The target is a transcriptional repressor from Pseudomonadota.

Target sequence: MSKAIELIQAQAQTPTSARVLVLDTLLNAPLPLSHPEIQKQITEPIDRVTIYRVLDWLSVQGFVHSVISPDKTRRFKANTHHTQHQHAHFECTTCGQVYCLDETNEAITQSLPKQFVAKKIHLSISGICASCQK

Starting minibinder sequence: GLKEVEYQIRLSIELEYDGELVLRVEASKTVRAPIDGDSEDDRAEQKKVAIEAVREFLEEQREEMLRRLEEYLRRRQ

In silico complex, binder last:
Amino acid sequence: MSKAIELIQAQAQTPTSARVLVLDTLLNAPLPLSHPEIQKQITEPIDRVTIYRVLDWLSVQGFVHSVISPDKTRRFKANTHHTQHQHAHFECTTCGQVYCLDETNEAITQSLPKQFVAKKIHLSISGICASCQK
Amino acid sequence: GLKEVEYQIRLSIELEYDGELVLRVEASKTVRAPIDGDSEDDRAEQKKVAIEAVREFLEEQREEMLRRLEEYLRRRQ
């Protein structure tokens, strides 16, 4: 079983083939990769739009993060641990679109007693987005 | 007119003390809240309502979590 499947399942998410392919590629890479570099390393047929949507999803879920290289190219790196979300994210159950809800995660851990460490924080909100609601 | 939106909020946290897992929080809440259905910016209104719902839920969960952790510390004394 690939590491990506284990990580995604540990967060109670569905390990689709596209999610697994992109995350495994980043897990095995020693340096952050750009979108074209990710596309080039995946030998299975997968289109560019799918890779973009998977990268957005992986970033929102905390499996990857991005950096901007000095040449202004956005590059992605898998997190060594599943990181806490800095913000809660809303996911539409109809279209899958995700919106960031600023400044929500810090409240839950702000007043922990000494020596306690919060790990594996997952906060999600779902519903029907305004565009899909009639 | 007003629309009613429905959100499901899910929280999962694992808390460690000295590297040992001592508490796992798994909680969810379904929230129904009105938004102005006549607004030209439904996304902004929906986002505002969602932020308020999440903050209220997190305050409830934080207070419960802190009570459990303080009880854990008392029992270790």

None of these binders has been made or assayed; all structures and binding effects are computed predictions.

## Variant 1

The Glu4Ile variant shows essentially unchanged predicted binding. Glu4, in the binder's first strand, makes a backbone hydrogen bond to target Gln133, whereas isoleucine only grazes that residue. The bond therefore appears dispensable, and the starting design remains the parent sequence, on which further mutations are made.

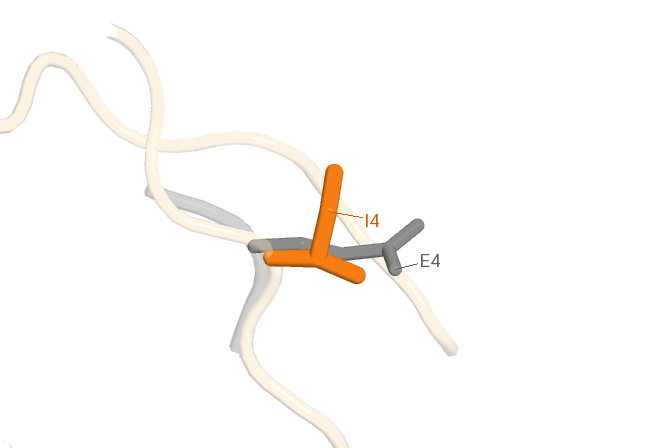
Glu4Ile, with the old side chain gray and the new one orange; target residues, blue in close-ups, are too distant to appear here. Only one of the repeated predictions is pictured each time, with dashes for its possible hydrogen bonds; the text follows the consensus of the predictions, so the two can differ.

## Variant 2

Ile9Pro, Ile13Leu and Val54Ala are together predicted to be neutral for binding. Pro9 keeps little of the contact with target Ile125, Leu13 retains target Ile121 but loses Ile108, and Ala54, in the binder helix, no longer reaches target Thr104. New contacts, including binder Phe57 against target Leu123, may compensate. The parent sequence is retained.

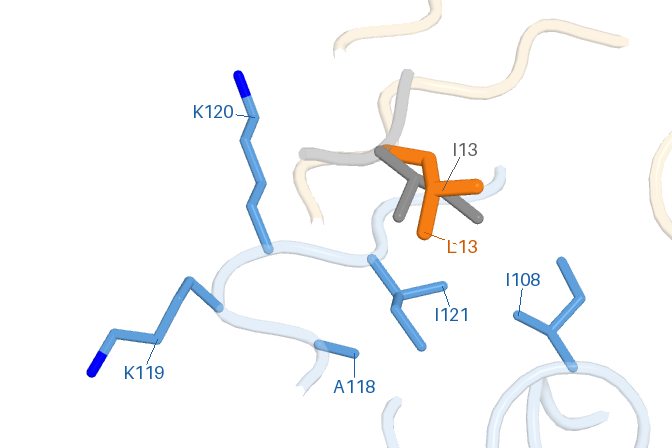
Ile13Leu beside target Ile108, Ala118 and Ile121.

## Variant 3

With Gln8Lys, Ile9Pro and Val31Pro, modeled binding drops. Lys8 preserves the backbone pairing with target Ser126, while Pro9 again loosens contact with target Ile125. Position 31 has no persistent target contact either way, but proline lacks an amide hydrogen and could disturb the binder's second strand. No single cause is isolated, and the mutations are discarded.

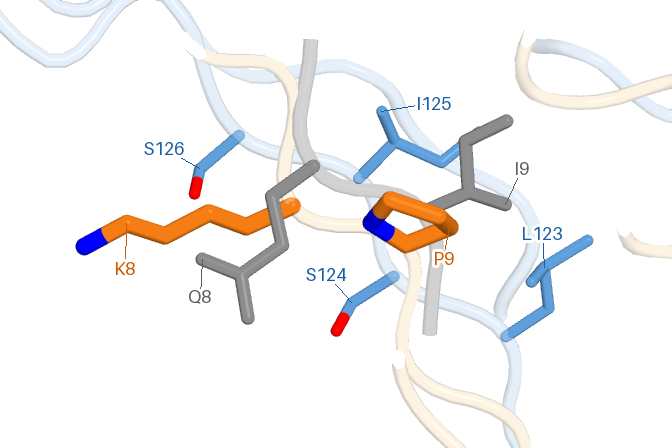
Gln8Lys and Ile9Pro opposite target Leu123 through Ser126.

## Variant 4

When Leu11Asn, Arg62Thr and Leu69Phe are modeled, the complex is severely destabilized, and the binder cannot be placed reliably. In the parent sequence, Leu11 lies against target Ile108 and Leu123, Arg62 against Ile108, and Leu69 against Phe116. Burying a polar asparagine among these hydrophobic side chains is a plausible cause, although the other mutations may contribute. None is kept.

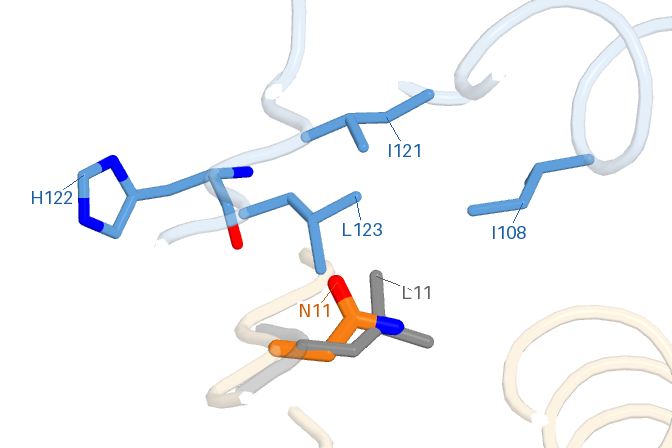
Leu11Asn with target Ile108, Ile121 and Leu123.

## Variant 5

The Tyr17Arg variant shows about the same predicted binding as the parent sequence. Arginine loses the tyrosine's hydrogen bond to target Gln115 but still rests against Gln115 and Phe116. Its long aliphatic segment may stand in for the ring. The mutation is not adopted.

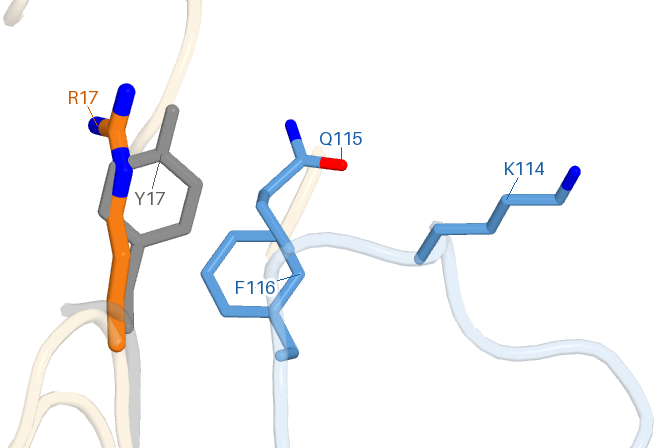
Tyr17Arg near target Lys114, Gln115 and Phe116.

## Variant 6

Arg10His, Leu11Trp and Leu15Phe amount to no appreciable change in expected binding. His10 maintains backbone pairing with target Ser124. Trp11 adds target Ile121 to its contacts with Ile108 and Leu123, and Phe15 adds target Phe116. This hydrophobic face seems to accommodate aromatic bulk without rewarding it, and the parent sequence stands.

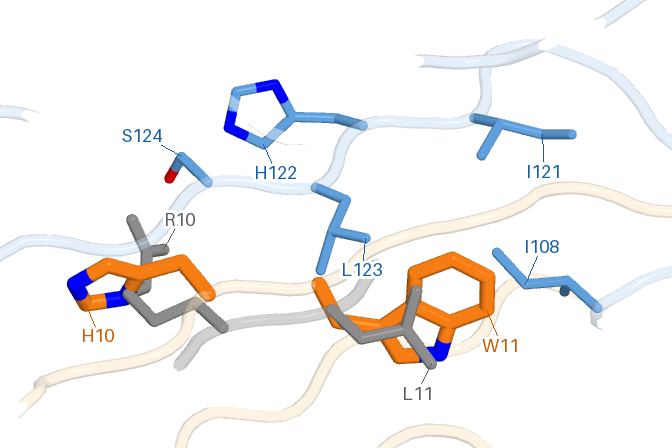
Leu11Trp and Arg10His with target Ile108, Ile121, Leu123 and Ser124.

## Variant 7

On introducing Glu6Asp, Gln46Arg and Leu66Lys, computed binding falls. Binder Gln46 hydrogen-bonds to the backbone of target Ile128 and Ala130; arginine gives this up and engages Gln133 instead. Lys66 loses the contact with target Ser111, and position 6 stays marginal. Loss of the glutamine's backbone bonds is a reasonable explanation, though not an isolated one. The set is rejected.

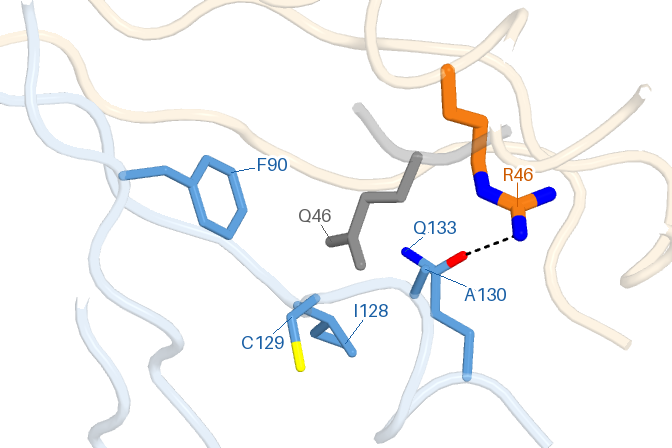
Gln46Arg among target Ile128, Cys129, Ala130 and Gln133.

## Variant 8

Modeling Asp42Pro stabilizes the complex. Aspartate sits against target Ala130, which proline only brushes, so the local contacts do not explain the gain. Elsewhere, binder Tyr7 gains target Gly127, Ile13 trades target Ile108 for Ala118, and Leu15 trades target Leu112 for Pro113. Proline may stiffen this early part of the helix and adjust how the binder sits. Asp42Pro enters the parent sequence.

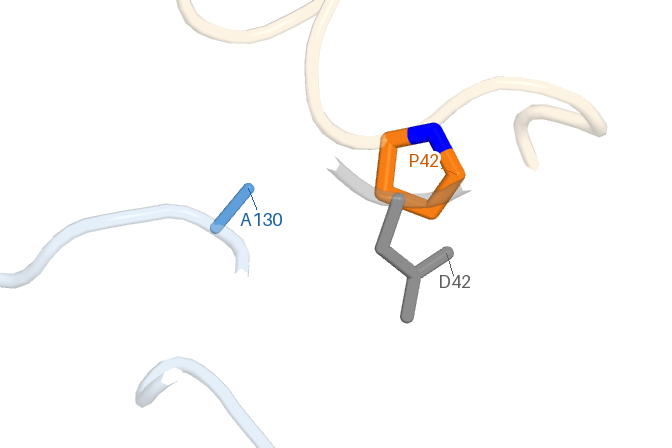
Asp42Pro next to target Ala130.

## Variant 9

The variant combining Ser12Ile, Leu15Ile and Arg43Gly shows reduced predicted binding. Ile12 keeps its backbone pairing with target His122, and Ile15 finds hydrophobic partners in target Leu112, Phe116 and Ala118, but Gly43 loses the hydrogen bond to target Ser131. The salt bridges from binder Glu14 to target Lys120 and from Glu16 to Lys119 also disappear. Any of these losses could contribute, and the mutations are dropped.

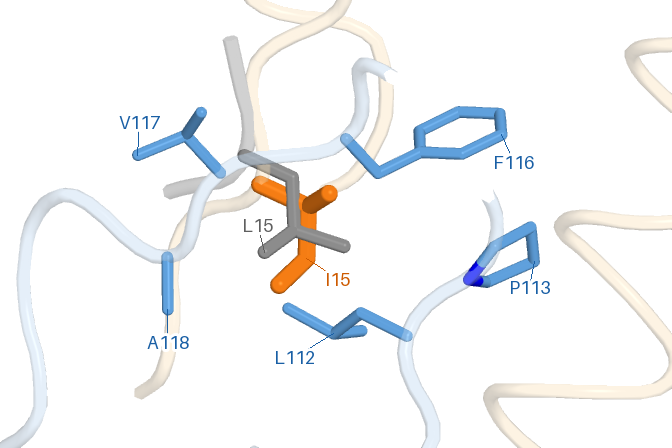
Leu15Ile with target Leu112, Pro113, Phe116 and Ala118.

## Variant 10

Ser12Ile alone is a predicted loss for binding. Backbone pairing with target His122 persists, yet binder Glu14 again loses its salt bridge to target Lys120. A branched hydrophobic side chain may suit the polar surroundings of His122 and Lys120 less well than a small hydroxyl does, which could also account for variant 9. Ser12 is retained.

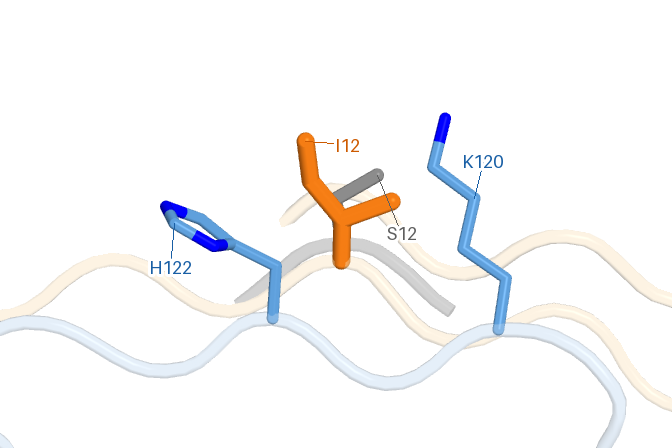
Ser12Ile near target Lys120 and His122.

## Variant 11

With Gln8Lys alone, modeled binding holds steady. The bond to target Ser126 runs between backbones, so either side chain can support it. Although the parent sequence now differs, this suggests that the loss in variant 3 involves one or both prolines introduced there. Gln8 stays.

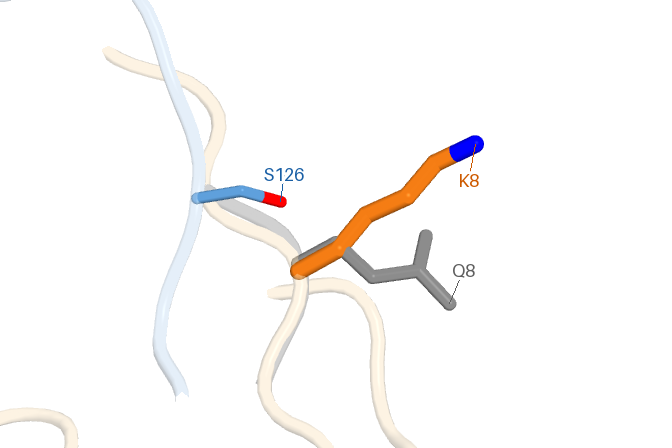
Gln8Lys opposite target Ser126.

## Variant 12

When Leu66Met is modeled, the complex is essentially unaffected. In the current parent sequence, this helix leucine leans on target Pro113, and methionine, similarly sized and nonpolar, does the same. The mutation is not carried forward.

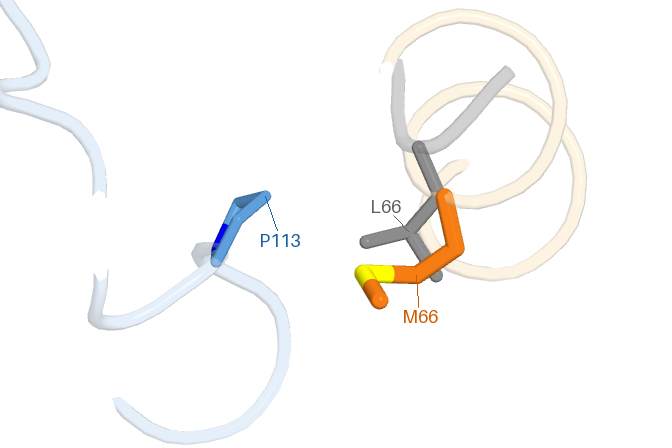
Leu66Met beside target Pro113.

## Variant 13

The Leu66Ile variant shows little change in predicted binding. Unlike leucine and methionine, the β-branched isoleucine makes no lasting contact with target Pro113, which implies that this contact contributes little. The parent sequence is kept.

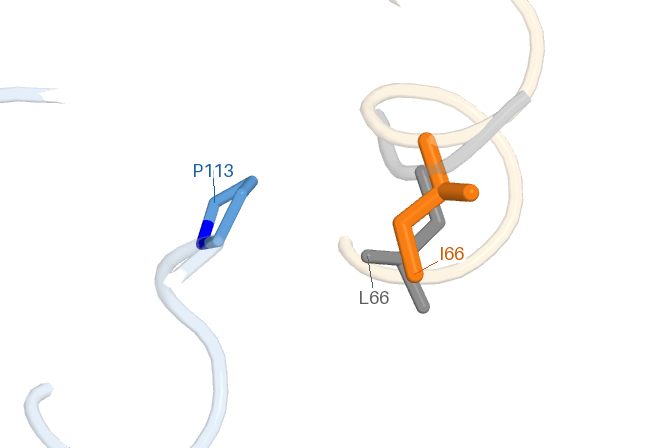
Leu66Ile and target Pro113.

## Variant 14

Ile9Val is, by prediction, of little consequence for binding. Valine is one carbon smaller but remains hydrophobic and well suited to a strand, and it still meets target Ile125. The extra carbon appears unnecessary, but removing it brings no advantage, so Ile9 remains.

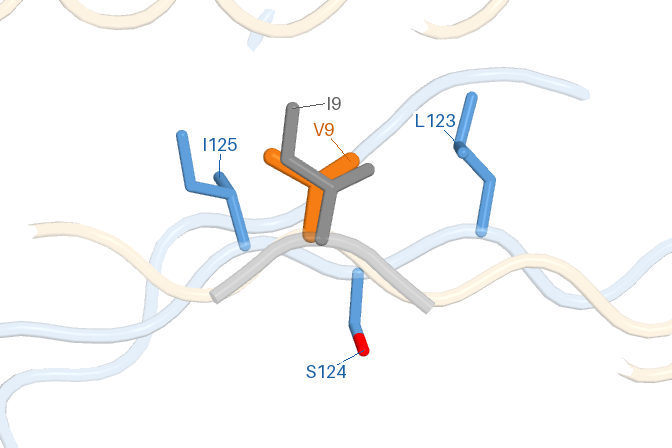
Ile9Val facing target Leu123, Ser124 and Ile125.

## Variant 15

With Arg10Tyr, Glu16Asp and Leu69Phe, computed binding stays about level. Tyr10 adds contact with target His122, and the shorter Asp16 preserves both the backbone pairing with target Val117 and the salt bridge to Lys119. Phe69 keeps target Phe116 but loses Pro113; its tolerance here makes it a less likely cause of the loss in variant 4. None is adopted.

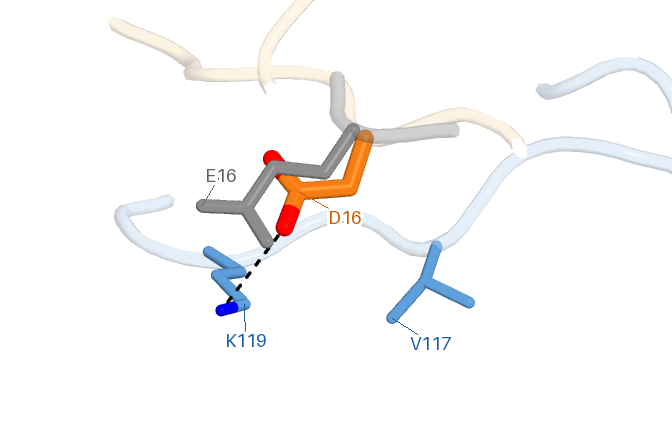
Glu16Asp with target Val117 and Lys119.

## Variant 16

Modeling Arg43Lys leaves the stability of the complex about the same. Lysine loses the hydrogen bond to target Ser131 and only skims Ala130 and Ser131. That bond thus seems unimportant, consistent with a role for Ser12Ile in variant 9, although glycine could separately weaken the helix there. Arg43 is retained.

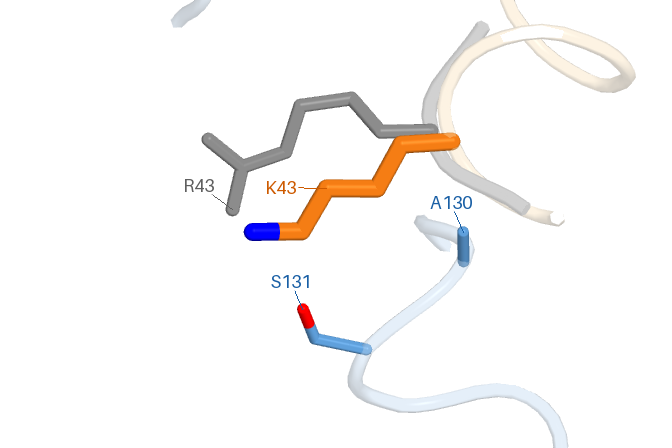
Arg43Lys near target Ala130 and Ser131.

## Variant 17

The variant carrying Val22Trp, Ala50Phe and Leu73His shows weaker predicted binding. Phe50 presses against target Phe90, Leu101 and Ile125, which alanine scarcely reaches. However, binder Val22 and Leu73 both contact target Phe116, whereas Trp22 moves to target Lys119 and His73 disengages. Crowding at position 50 or altered packing around Phe116 may be responsible; the effects cannot be separated. The set is discarded.

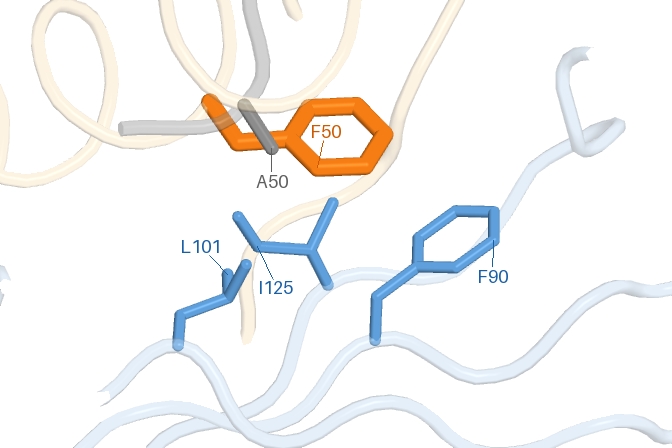
Ala50Phe among target Phe90, Leu101 and Ile125.

## Variant 18

Arg10Lys, Tyr17Gln and Leu66Ala together are a predicted gain for binding. Lys10 keeps the backbone pairing with target Ser124, Gln17 stays against target Phe116, and Ala66 gives up target Pro113. Binder Arg62 also loses a hydrogen bond to the backbone of target Gln110, and Leu73 leaves target Phe116. The contacts do not explain the improvement, and no single mutation can be credited. All three join the parent sequence.

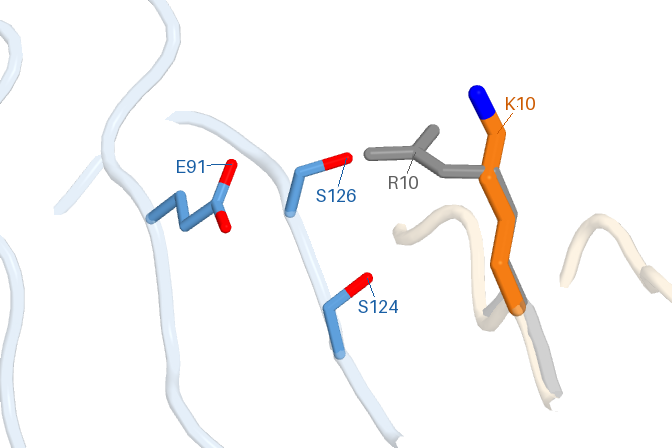
Arg10Lys with target Glu91, Ser124 and Ser126.

## Variant 19

With Gln46Thr, modeled binding is maintained. Threonine loses the bond to target Ile128 but keeps that to the Ala130 backbone and lies against Phe90, Tyr99 and Cys129. Binder Tyr7 now bonds to the Ile128 backbone, possibly compensating. Unlike arginine in variant 7, this small polar residue stays at the original site. The parent sequence is unchanged.

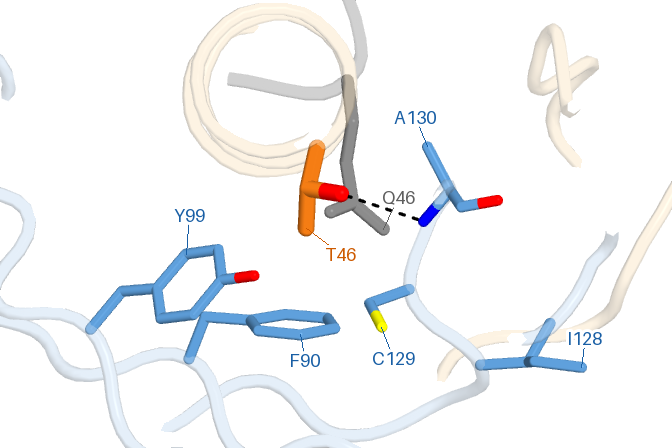
Gln46Thr with target Phe90, Tyr99 and Ile128 through Ala130.

## Final sequence and interface preferences

The best design is variant 18, which carries Arg10Lys, Tyr17Gln, Asp42Pro and Leu66Ala. It is predicted to bind far better than the starting design, and its interface is modeled with confidence.

Final sequence: GLKEVEYQIKLSIELEQDGELVLRVEASKTVRAPIDGDSEDPRAEQKKVAIEAVREFLEEQREEMARRLEEYLRRRQ

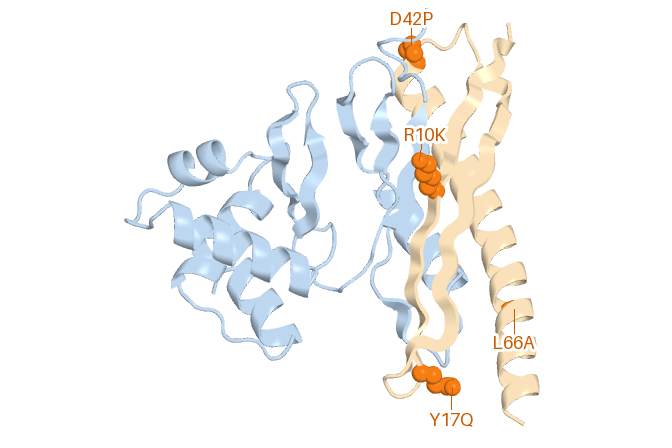
The final complex, with the target pale blue, the binder pale orange and side chains that differ from the start as orange spheres.

The predictions favor a binder strand that pairs with the target segment from Val117 to Ser126 through the backbones of positions 8, 10, 12, 14 and 16. Positions 8 and 10 tolerate different side chains, while position 12 prefers serine to isoleucine. Acidic residues at 14 and 16 complement target Lys120 and Lys119, although variant 2 loses these salt bridges without a net penalty. On the strand's other face, Tyr7 and hydrophobic residues at 9, 11, 13 and 15 cover target Phe90, Ile125, Leu123, Ile121 and Ala118.

In the binder helix, nonpolar residues at 51, 54, 57 and 58 extend this surface over target Leu101, Ile108, Leu123 and Ile125. A neutral hydrogen-bonding residue at 46, glutamine or threonine, suits the target backbone at Ala130, and binder Leu69 joins Gln17 and Val22 around target Phe116. Proline is favored at 42, as is the combination of Lys10, Gln17 and Ala66.

The predictions argue directly against isoleucine at 12. Asparagine at 11, proline at 31, arginine at 46 and the combination of Trp22, Phe50 and His73 are also suspect, but only on the evidence of variants with several mutations. Enlarging side chains to add contacts brings no predicted benefit in the combinations examined.